# Mutating a nanobody against blue-light-activated histidine kinase 1

The site on blue-light-activated histidine kinase 1 from Pseudomonadota posed a mixed chemical problem: an exposed strand offered backbone hydrogen bonds, while nonpolar side chains lay beside acidic ones. A nanobody had to cover this surface without leaving buried polar groups unpaired. All structures and binding effects described here were computed, and none was measured.

Target sequence: MVTSLTDDQLRSLLETEEQDMSVVFSDPNVPDNPMIFVSDEFERQTGYTSAEAVGRNCRFLQGPETNPFAIEAIRQGLKAQTRFTIDVLNYRKDGMPFMNRLRIRPIIDGDGRLIFFAGAQNPV

Starting nanobody: DVQLQASGGGSVQAGGSLRLSCVASQNISDFYLMGWYRQVPGSQRERVALILDTIIIYAGSVEGRFTISRDNAKNSIYLQMNNLKPEDSAVYYCRAYDSDDYWGQGTQVTVSS

Computed backbone of the complex, before any changes:
């Protein structure tokens, strides 16, 4: 059965403090956990459009000075399916770096199944 | 190499309907996601509808008016567009993604008031 969702229904999965932030949803049930949705604020903060970002894993925002310990911490948090926060250096489309305070949490359905990860991003 | 051939665009009056088709050169069950985007000159491409394995996502602006569907036997996705508005006028592109990103050439939709 195919579930049909609108952008408003996806946004309803966000917590109150996430509603105006740079947010993404990714689908861990698709290989390499690609982003399936990015907010308008994501586009503003990163310089990438939704069309450029959707389909890709958000690691593409990382670059040469991104701390490898932060990258590994993200990988472990996703594997553990836990809520976590980490500061990770990201790069805008124009190459300008910014420190991203990344909050990630799993979205679990009523049967206990992981359906998405929600990522909220805040430049610090 | 994957090719996507979009068709079905045209001119209609407001309130009318069109059905877009996108035929892929390979089995569409191999793609992680497919979808329709649209673009007017001077603007970014805007997501209209995405279809993944069990999930469909629509832009709020087309909710209730557009329906995306998939026919694996014909290697095609479709966009049924009902109650068209002048604001829907754009070039419509189909997209497929399987770790590589593929785009069709687009089909023009023009809605006159």
């Amino acid at each position: 059965m195919v579930t049909s969702l609108t952008d408003d229904q996806l946004r309803s999965l966000l917590e109150t403090e996430e509603q105006d932030m740079s947010v993404v949803f990714s689908d861990p049930n698709v290989p390499d956990n690609p982003m399936i949705f990015v907010s308008d604020e994501f586009e503003r903060q990163t310089g990438y459009t939704s069309a450029e970002a959707v389909g890709r894993n958000c690691r593409f925002l990382q670059g040469p000075e991104t701390n490898p310990f932060a990258i590994e911490a993200i990988r472990q948090g996703l594997k553990a399916q836990t809520r976590f926060t980490i500061d990770v250096l990201n790069y805008r489309k124009d190459g300008m770096p910014f420190m991203n305070r990344l909050r990630i949490r799993p979205i679990i359905d009523g049967d206990g199944r992981l359906i998405f990860f929600a990522g909220a991003q805040n430049p610090v | 190499d994957v090719q996507l051939q979009a068709s079905g665009g045209g001119s209609v009056q407001a309130g009318g309907s069109l059905r877009l088709s996108c035929v892929a050169s390979q089995n569409i069950s191999d793609f992680y996601l497919m979808g329709w985007y649209r673009q007017v000159p001077g603007s970014q491409r805007e997501r209209v509808a995405l279809i993944l394995d069990t999930i469909i996502i629509y832009a709020g602006s087309v909710e209730g008016r557009f329906t995306i569907s998939r026919d694996n036997a014909k290697n095609s996705i479709y966009l049924q567009m009902n109650n068209l508005k002048p604001e829907d006028s754009a070039v419509y592109y189909c997209r497929a993604y399987d770790s590589d990103d593929y785009w069709g050439q687009g089909t023009q939709v023009t809605v006159s008031s």

Numbering was sequential along each chain, with no antibody scheme. Mutated residues always belonged to the binder, and their contact partners to the target. At the start, the second binding loop, CDR2, paired with the backbone of target Thr3, Leu5 and Asp7, while CDR1, CDR3 and the framework touched the surrounding surface.

## 1. Position 57

The first candidate had leucine in place of Ile57, a CDR2 residue resting against target Leu10 and Ile36. It was predicted to bind far better and became the current lead. Leu57 contacted target Leu5, Thr6 and Leu10, suggesting that moving the side-chain branch outward suited the target strand.

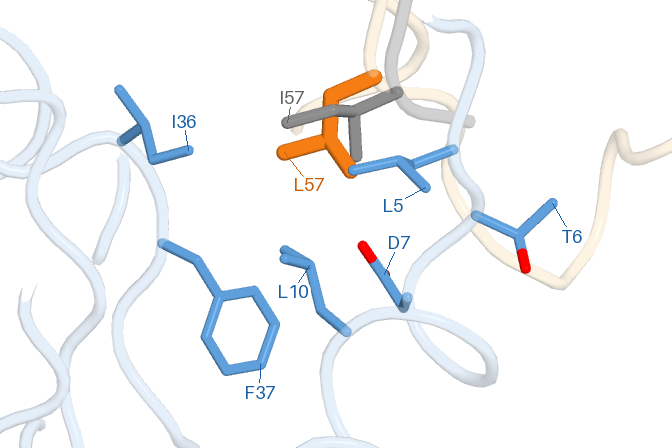
Leucine (orange) in place of Ile57 (gray), with target residues including Leu5, Leu10 and Ile36 in blue. Only one of the repeated predictions is pictured each time, with dashes for its possible hydrogen bonds; some don't hold up in repeat predictions, and the text doesn't count them.

## 2. Positions 53, 54 and 58

This candidate combined serine in place of Asp53, glycine in place of Thr54 and arginine in place of Tyr58. Asp53 had grazed target Val2, while the others paired with the target backbone. The modelled interface deteriorated. Backbone pairing survived, Ser53 met target Val30 and Arg58 hydrogen-bonded to Ser4, but glycine's flexibility may have outweighed those gains.

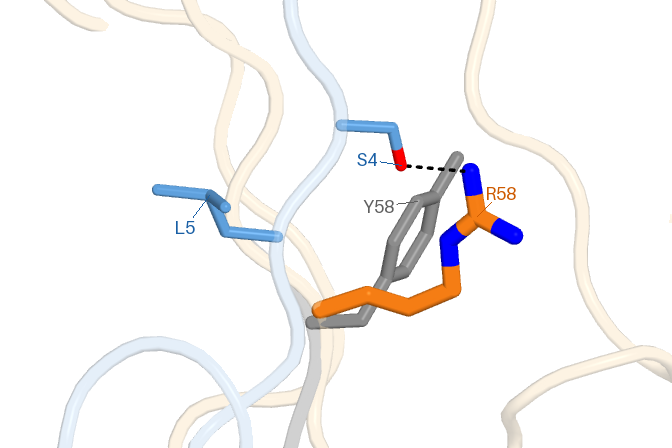
Arginine in place of Tyr58, with target Ser4 and Leu5.

## 3. Positions 50, 57 and 58

Tyrosine went in place of Leu50, glutamine in place of Leu57 and phenylalanine in place of Tyr58. Leu50 had skimmed target Ile36 and Val54, and the others lay along Leu5. The combination was computed to be strongly unfavorable. No reliable binding arrangement emerged, possibly because of crowding at 50 or polarity at 57.

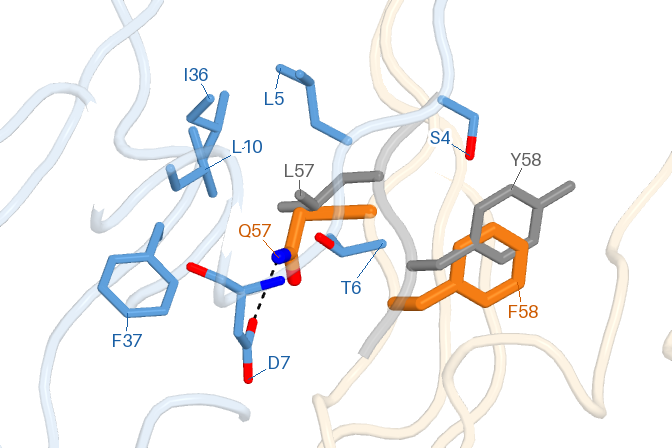
Glutamine in place of Leu57 and phenylalanine in place of Tyr58, with target Leu5 and Leu10.

## 4. Positions 54, 55 and 97

The mutations were proline in place of Thr54, leucine in place of Ile55 and arginine in place of CDR3's Tyr97. The originals had contacted target Thr3, Phe116 and Gly55, respectively. Predicted binding was worse. Pro54 reached target Met1 and Leu55 added Thr3 and Leu5, but Arg97 sat near target Arg56, a plausible source of repulsion.

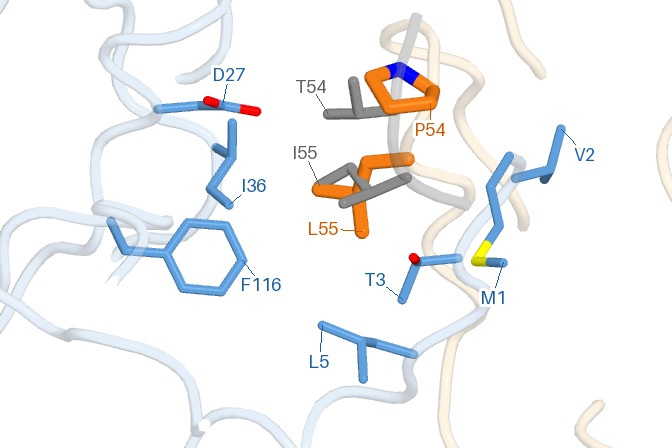
Proline in place of Thr54 and leucine in place of Ile55, with target Met1, Leu5 and Phe116.

## 5. Positions 57, 58 and 97

Next came phenylalanine in place of Leu57, asparagine in place of Tyr58 and phenylalanine in place of Tyr97, whose respective partners included target Leu10, Asp7 and Gly55. The modelled interface deteriorated sharply. The binder could not be placed with confidence, leaving the cause unresolved.

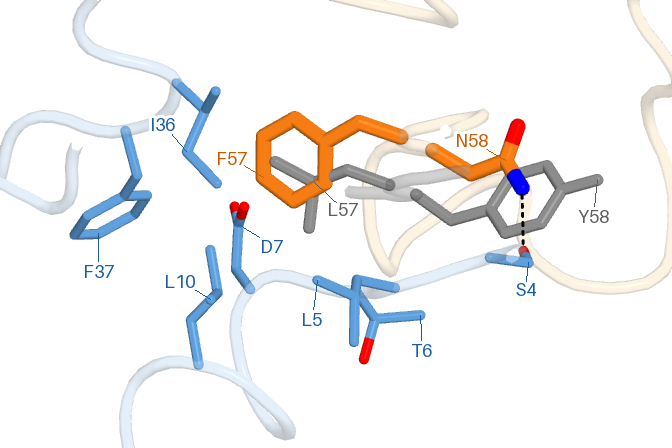
Phenylalanine in place of Leu57 and asparagine in place of Tyr58, with target Leu5, Asp7 and Leu10.

## 6. Position 53

Serine in place of Asp53, which lightly touched target Val2, was tried alone. Predicted binding was essentially unchanged, and the current lead stayed. Ser53 only brushed target Val2, Asn29 and Val30, consistent with a peripheral role.

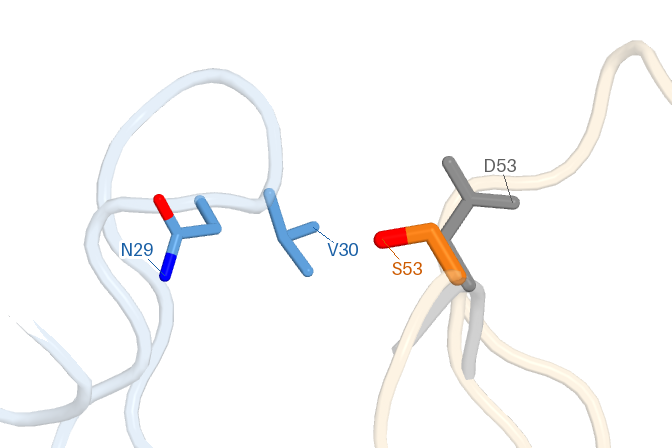
Serine in place of Asp53, with target Asn29 and Val30.

## 7. Position 55

This candidate had methionine in place of Ile55, which leaned on target Phe116. The mutation was computed to be unfavorable. Met55 reached target Leu5 and Ile36 as well, so contacts did not explain the loss. Immobilizing a flexible, unbranched chain may have carried a cost.

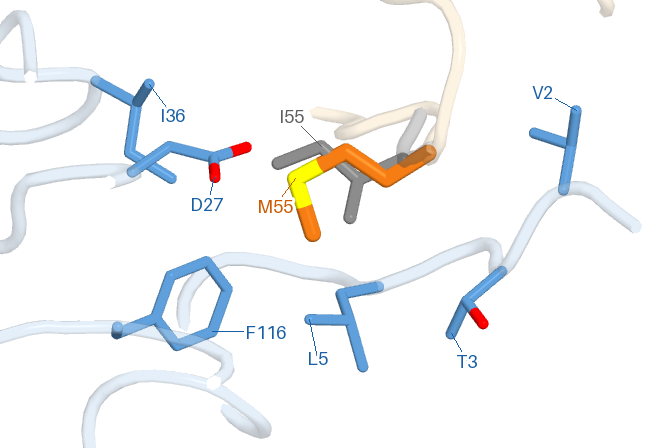
Methionine in place of Ile55, with target Leu5, Ile36 and Phe116.

## 8. Position 54

The sole mutation was glycine in place of Thr54, whose backbone hydrogen-bonded to target Thr3. The candidate was predicted to bind far worse. That bond persisted, so the penalty may have come from loosening CDR2, since glycine permits many more backbone conformations.

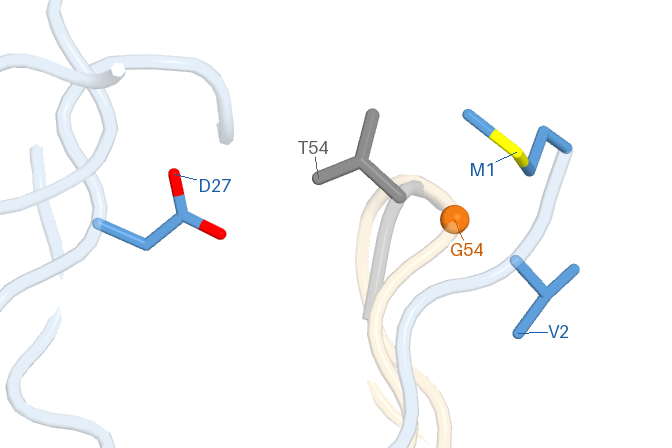
Glycine in place of Thr54, with target Met1, Val2 and Asp27.

## 9. Positions 33, 56 and 58

Phenylalanine in place of CDR1's Leu33 accompanied asparagine in place of Ile56 and leucine in place of Tyr58. Leu33 had grazed target Val54 and Gly55. The others paired with the target backbone, Ile56 also covering Val2 and Ser4. Predicted binding fell steeply, and no dependable complex emerged. Lost nonpolar cover along the strand was one possible cause.

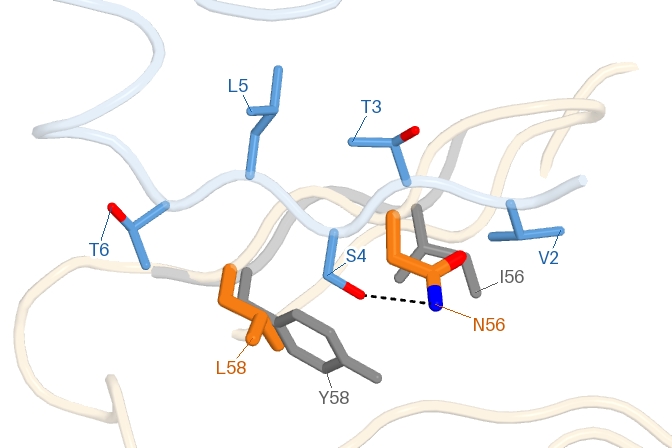
Asparagine in place of Ile56 and leucine in place of Tyr58, with target Val2 through Thr6.

## 10. Positions 57, 58 and 97

This candidate carried tyrosine in place of Leu57 and tryptophan in place of Tyr58, both beside target Leu5, plus proline in place of Tyr97, which bonded to Gly55. The set was computed to be highly unfavorable. Its placement was uncertain, though larger rings might have crowded the strand, or proline distorted CDR3.

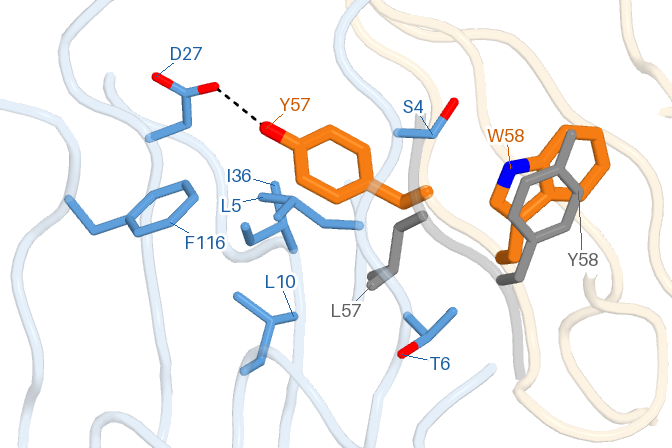
Tyrosine in place of Leu57 and tryptophan in place of Tyr58, with target Leu5, Leu10 and Ile36.

## 11. Positions 53, 55 and 100

Serine in place of Asp53 and leucine in place of Ile55 were joined by tyrosine in place of CDR3's Asp100. Asp53 had brushed target Val2, Ile55 had touched Phe116, and Asp100 lacked a steady partner. The candidate was predicted to bind better and became the current lead.

Leu55 contacted target Leu5, Ile36 and Phe116, Ser53 stayed peripheral and Tyr100 found no lasting contact. Binder Tyr97 lost its hydrogen bond to target Gly55. Branched leucine may have fitted this patch better than methionine, but it had also appeared in the unfavorable candidate 4, and its contribution was not isolated.

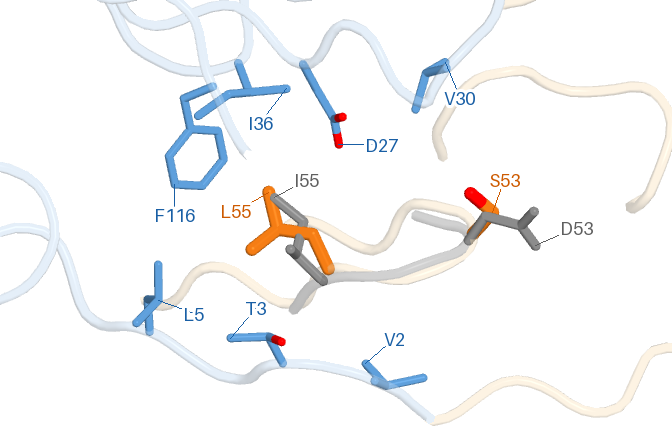
Leucine in place of Ile55 and serine in place of Asp53, with target Leu5, Val30, Ile36 and Phe116.

## 12. Positions 32, 50 and 54

Valine went in place of CDR1's Tyr32, and asparagine in place of both Leu50 and Thr54. Tyr32 had rested on target Val30 and Pro31, Leu50 had skimmed Ile36 and Val54, and Thr54 had paired with Thr3. The modelled interface improved, and all three mutations entered the current lead.

Val32 met target Pro34, while Asn50 remained marginal. Asn54 kept the backbone pairing and added a hydrogen bond to target Asp27, and binder Arg47 gained one to the backbone of target Ile36. An amide suits a carboxylate neighbor, so these bonds plausibly helped, although no single mutation could be credited.

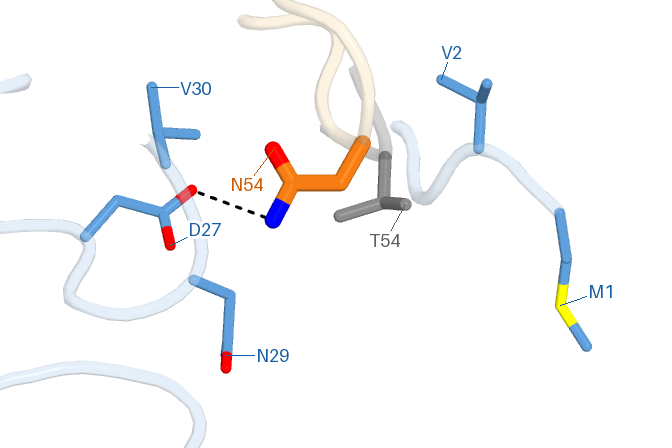
Asparagine in place of Thr54, with target Val2, Asp27 and Asn29.

## 13. Positions 32, 58 and 95

The mutations were proline in place of Val32, histidine in place of Tyr58 and alanine in place of CDR3's Arg95. Val32 had touched target Pro34, Tyr58 had paired with Leu5 and Asp7, and Arg95 had bonded to the backbone of Ala51 and Val54. Binding was predicted to be much worse. No trustworthy arrangement emerged, and removing arginine's hydrogen-bond donors may have contributed.

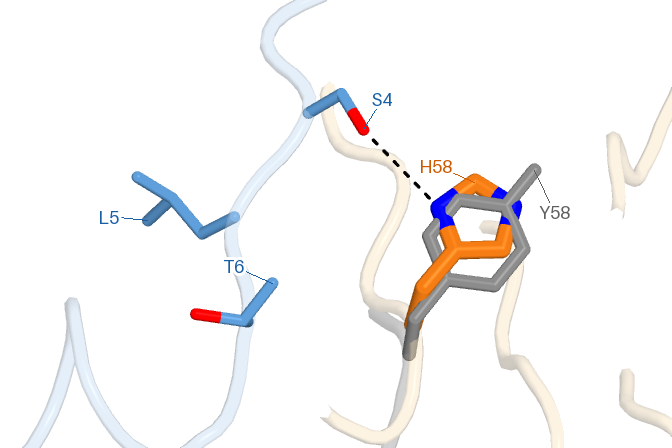
Histidine in place of Tyr58, with target Ser4, Leu5 and Thr6.

## 14. Positions 52, 58 and 97

This candidate had tyrosine in place of Leu52, aspartate in place of the strand-pairing Tyr58 and phenylalanine in place of Tyr97. Leu52 had covered target Val30 and Ile36, and Tyr97 had lain against Gly55 and Arg56. The modelled interface deteriorated severely.

The binder sat differently: Tyr52 hydrogen-bonded to target Asp7 and the Ile36 backbone, Phe97 met Pro34 and Gly55, and Asp58 lost steady contact. A carboxylate may have been poorly tolerated near target Asp7 and Asp8.

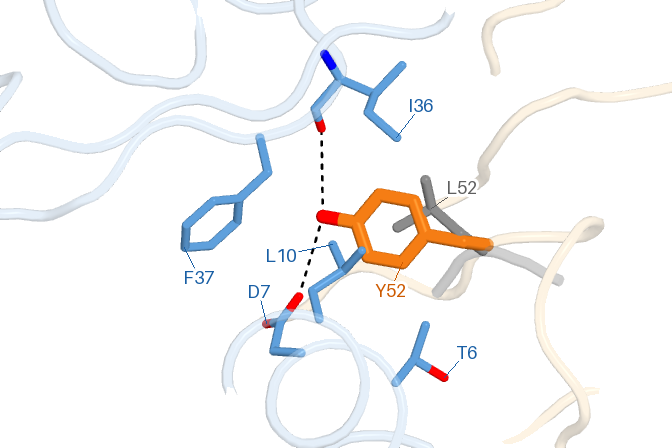
Tyrosine in place of Leu52, with the old binder overlaid on the new pose beside target Asp7, Leu10 and Ile36.

## 15. Positions 32, 56 and 58

Glycine in place of Val32 came with valine in place of Ile56 and glutamine in place of Tyr58. Val32 had contacted target Pro34, and the others had paired with the target backbone. The changes were computed to be very unfavorable. Val56 kept its contacts, but Gly32 only grazed target Val30 and Gln58 lost the bond to Asp7. Binder Arg47 and Leu55 also lost contacts with target Ile36, suggesting wider loosening.

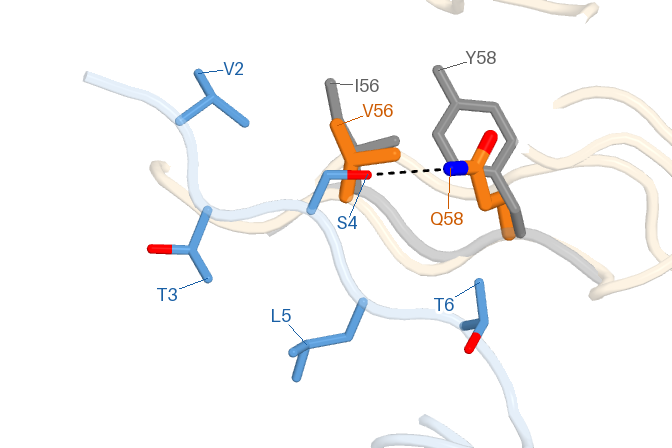
Valine in place of Ile56 and glutamine in place of Tyr58, with target Val2 through Thr6.

## 16. Positions 52, 54 and 58

Proline went in place of Leu52, leucine in place of Asn54 and histidine in place of Tyr58. Their respective partners had included target Ile36, Asp27 and Leu5. The candidate was predicted to bind far worse and could not be reliably positioned. Proline may have distorted CDR2, and leucine's side chain could not hydrogen-bond to target Asp27.

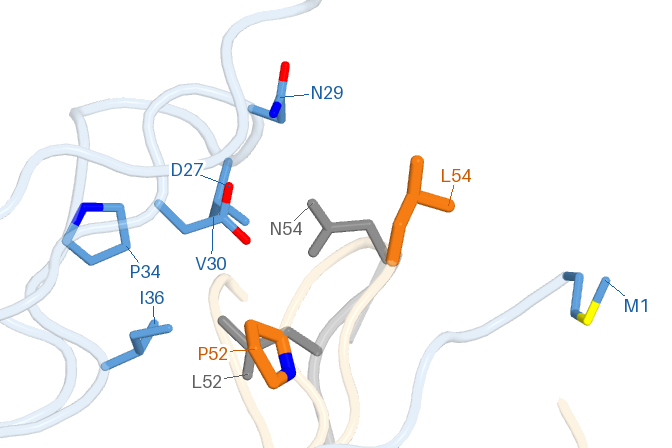
Leucine in place of Asn54 and proline in place of Leu52, with target Asp27, Val30 and Ile36.

## What the predictions favored

Candidate 12 was the best design and was predicted to bind far better than the start. It carried Val32, Asn50, Ser53, Asn54, Leu55, Leu57 and Tyr100.

Final nanobody: DVQLQASGGGSVQAGGSLRLSCVASQNISDFVLMGWYRQVPGSQRERVANILSNLILYAGSVEGRFTISRDNAKNSIYLQMNNLKPEDSAVYYCRAYDSYDYWGQGTQVTVSS

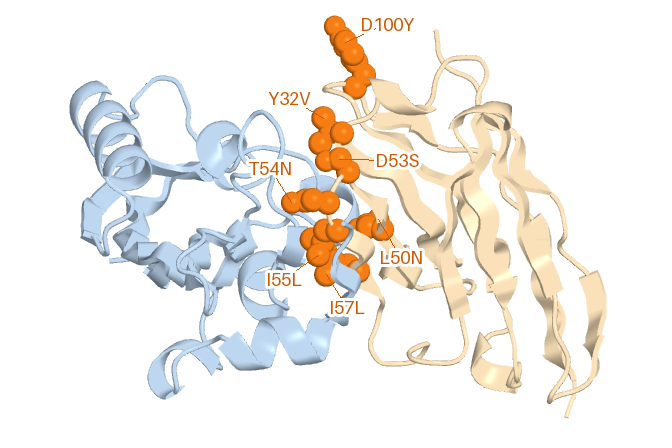
The final complex, with the target pale blue, the binder pale orange and the mutated side chains as orange spheres.

The predictions favored backbone pairing from binder positions 54, 56 and 58 to target Thr3, Leu5 and Asp7, with branched nonpolar side chains at 52, 55, 56 and 57 covering the adjacent surface. Leucine at 57 had the clearest individual support. Leucine at 55, valine at 32 and asparagine at 54, facing target Asp27, were favored only within combinations. Binder Arg47 formed a salt bridge with target Asp7, Arg95 bonded to the target backbone, and Tyr97 covered target Gly55 and Arg56.

The predictions disfavored glycine at 54 and methionine at 55. Combined mutations argued more tentatively against aromatic or polar residues at 57 and positive charge at 97. Every candidate that replaced Tyr58 fared worse, always alongside other mutations, so keeping that tyrosine was the cautious choice.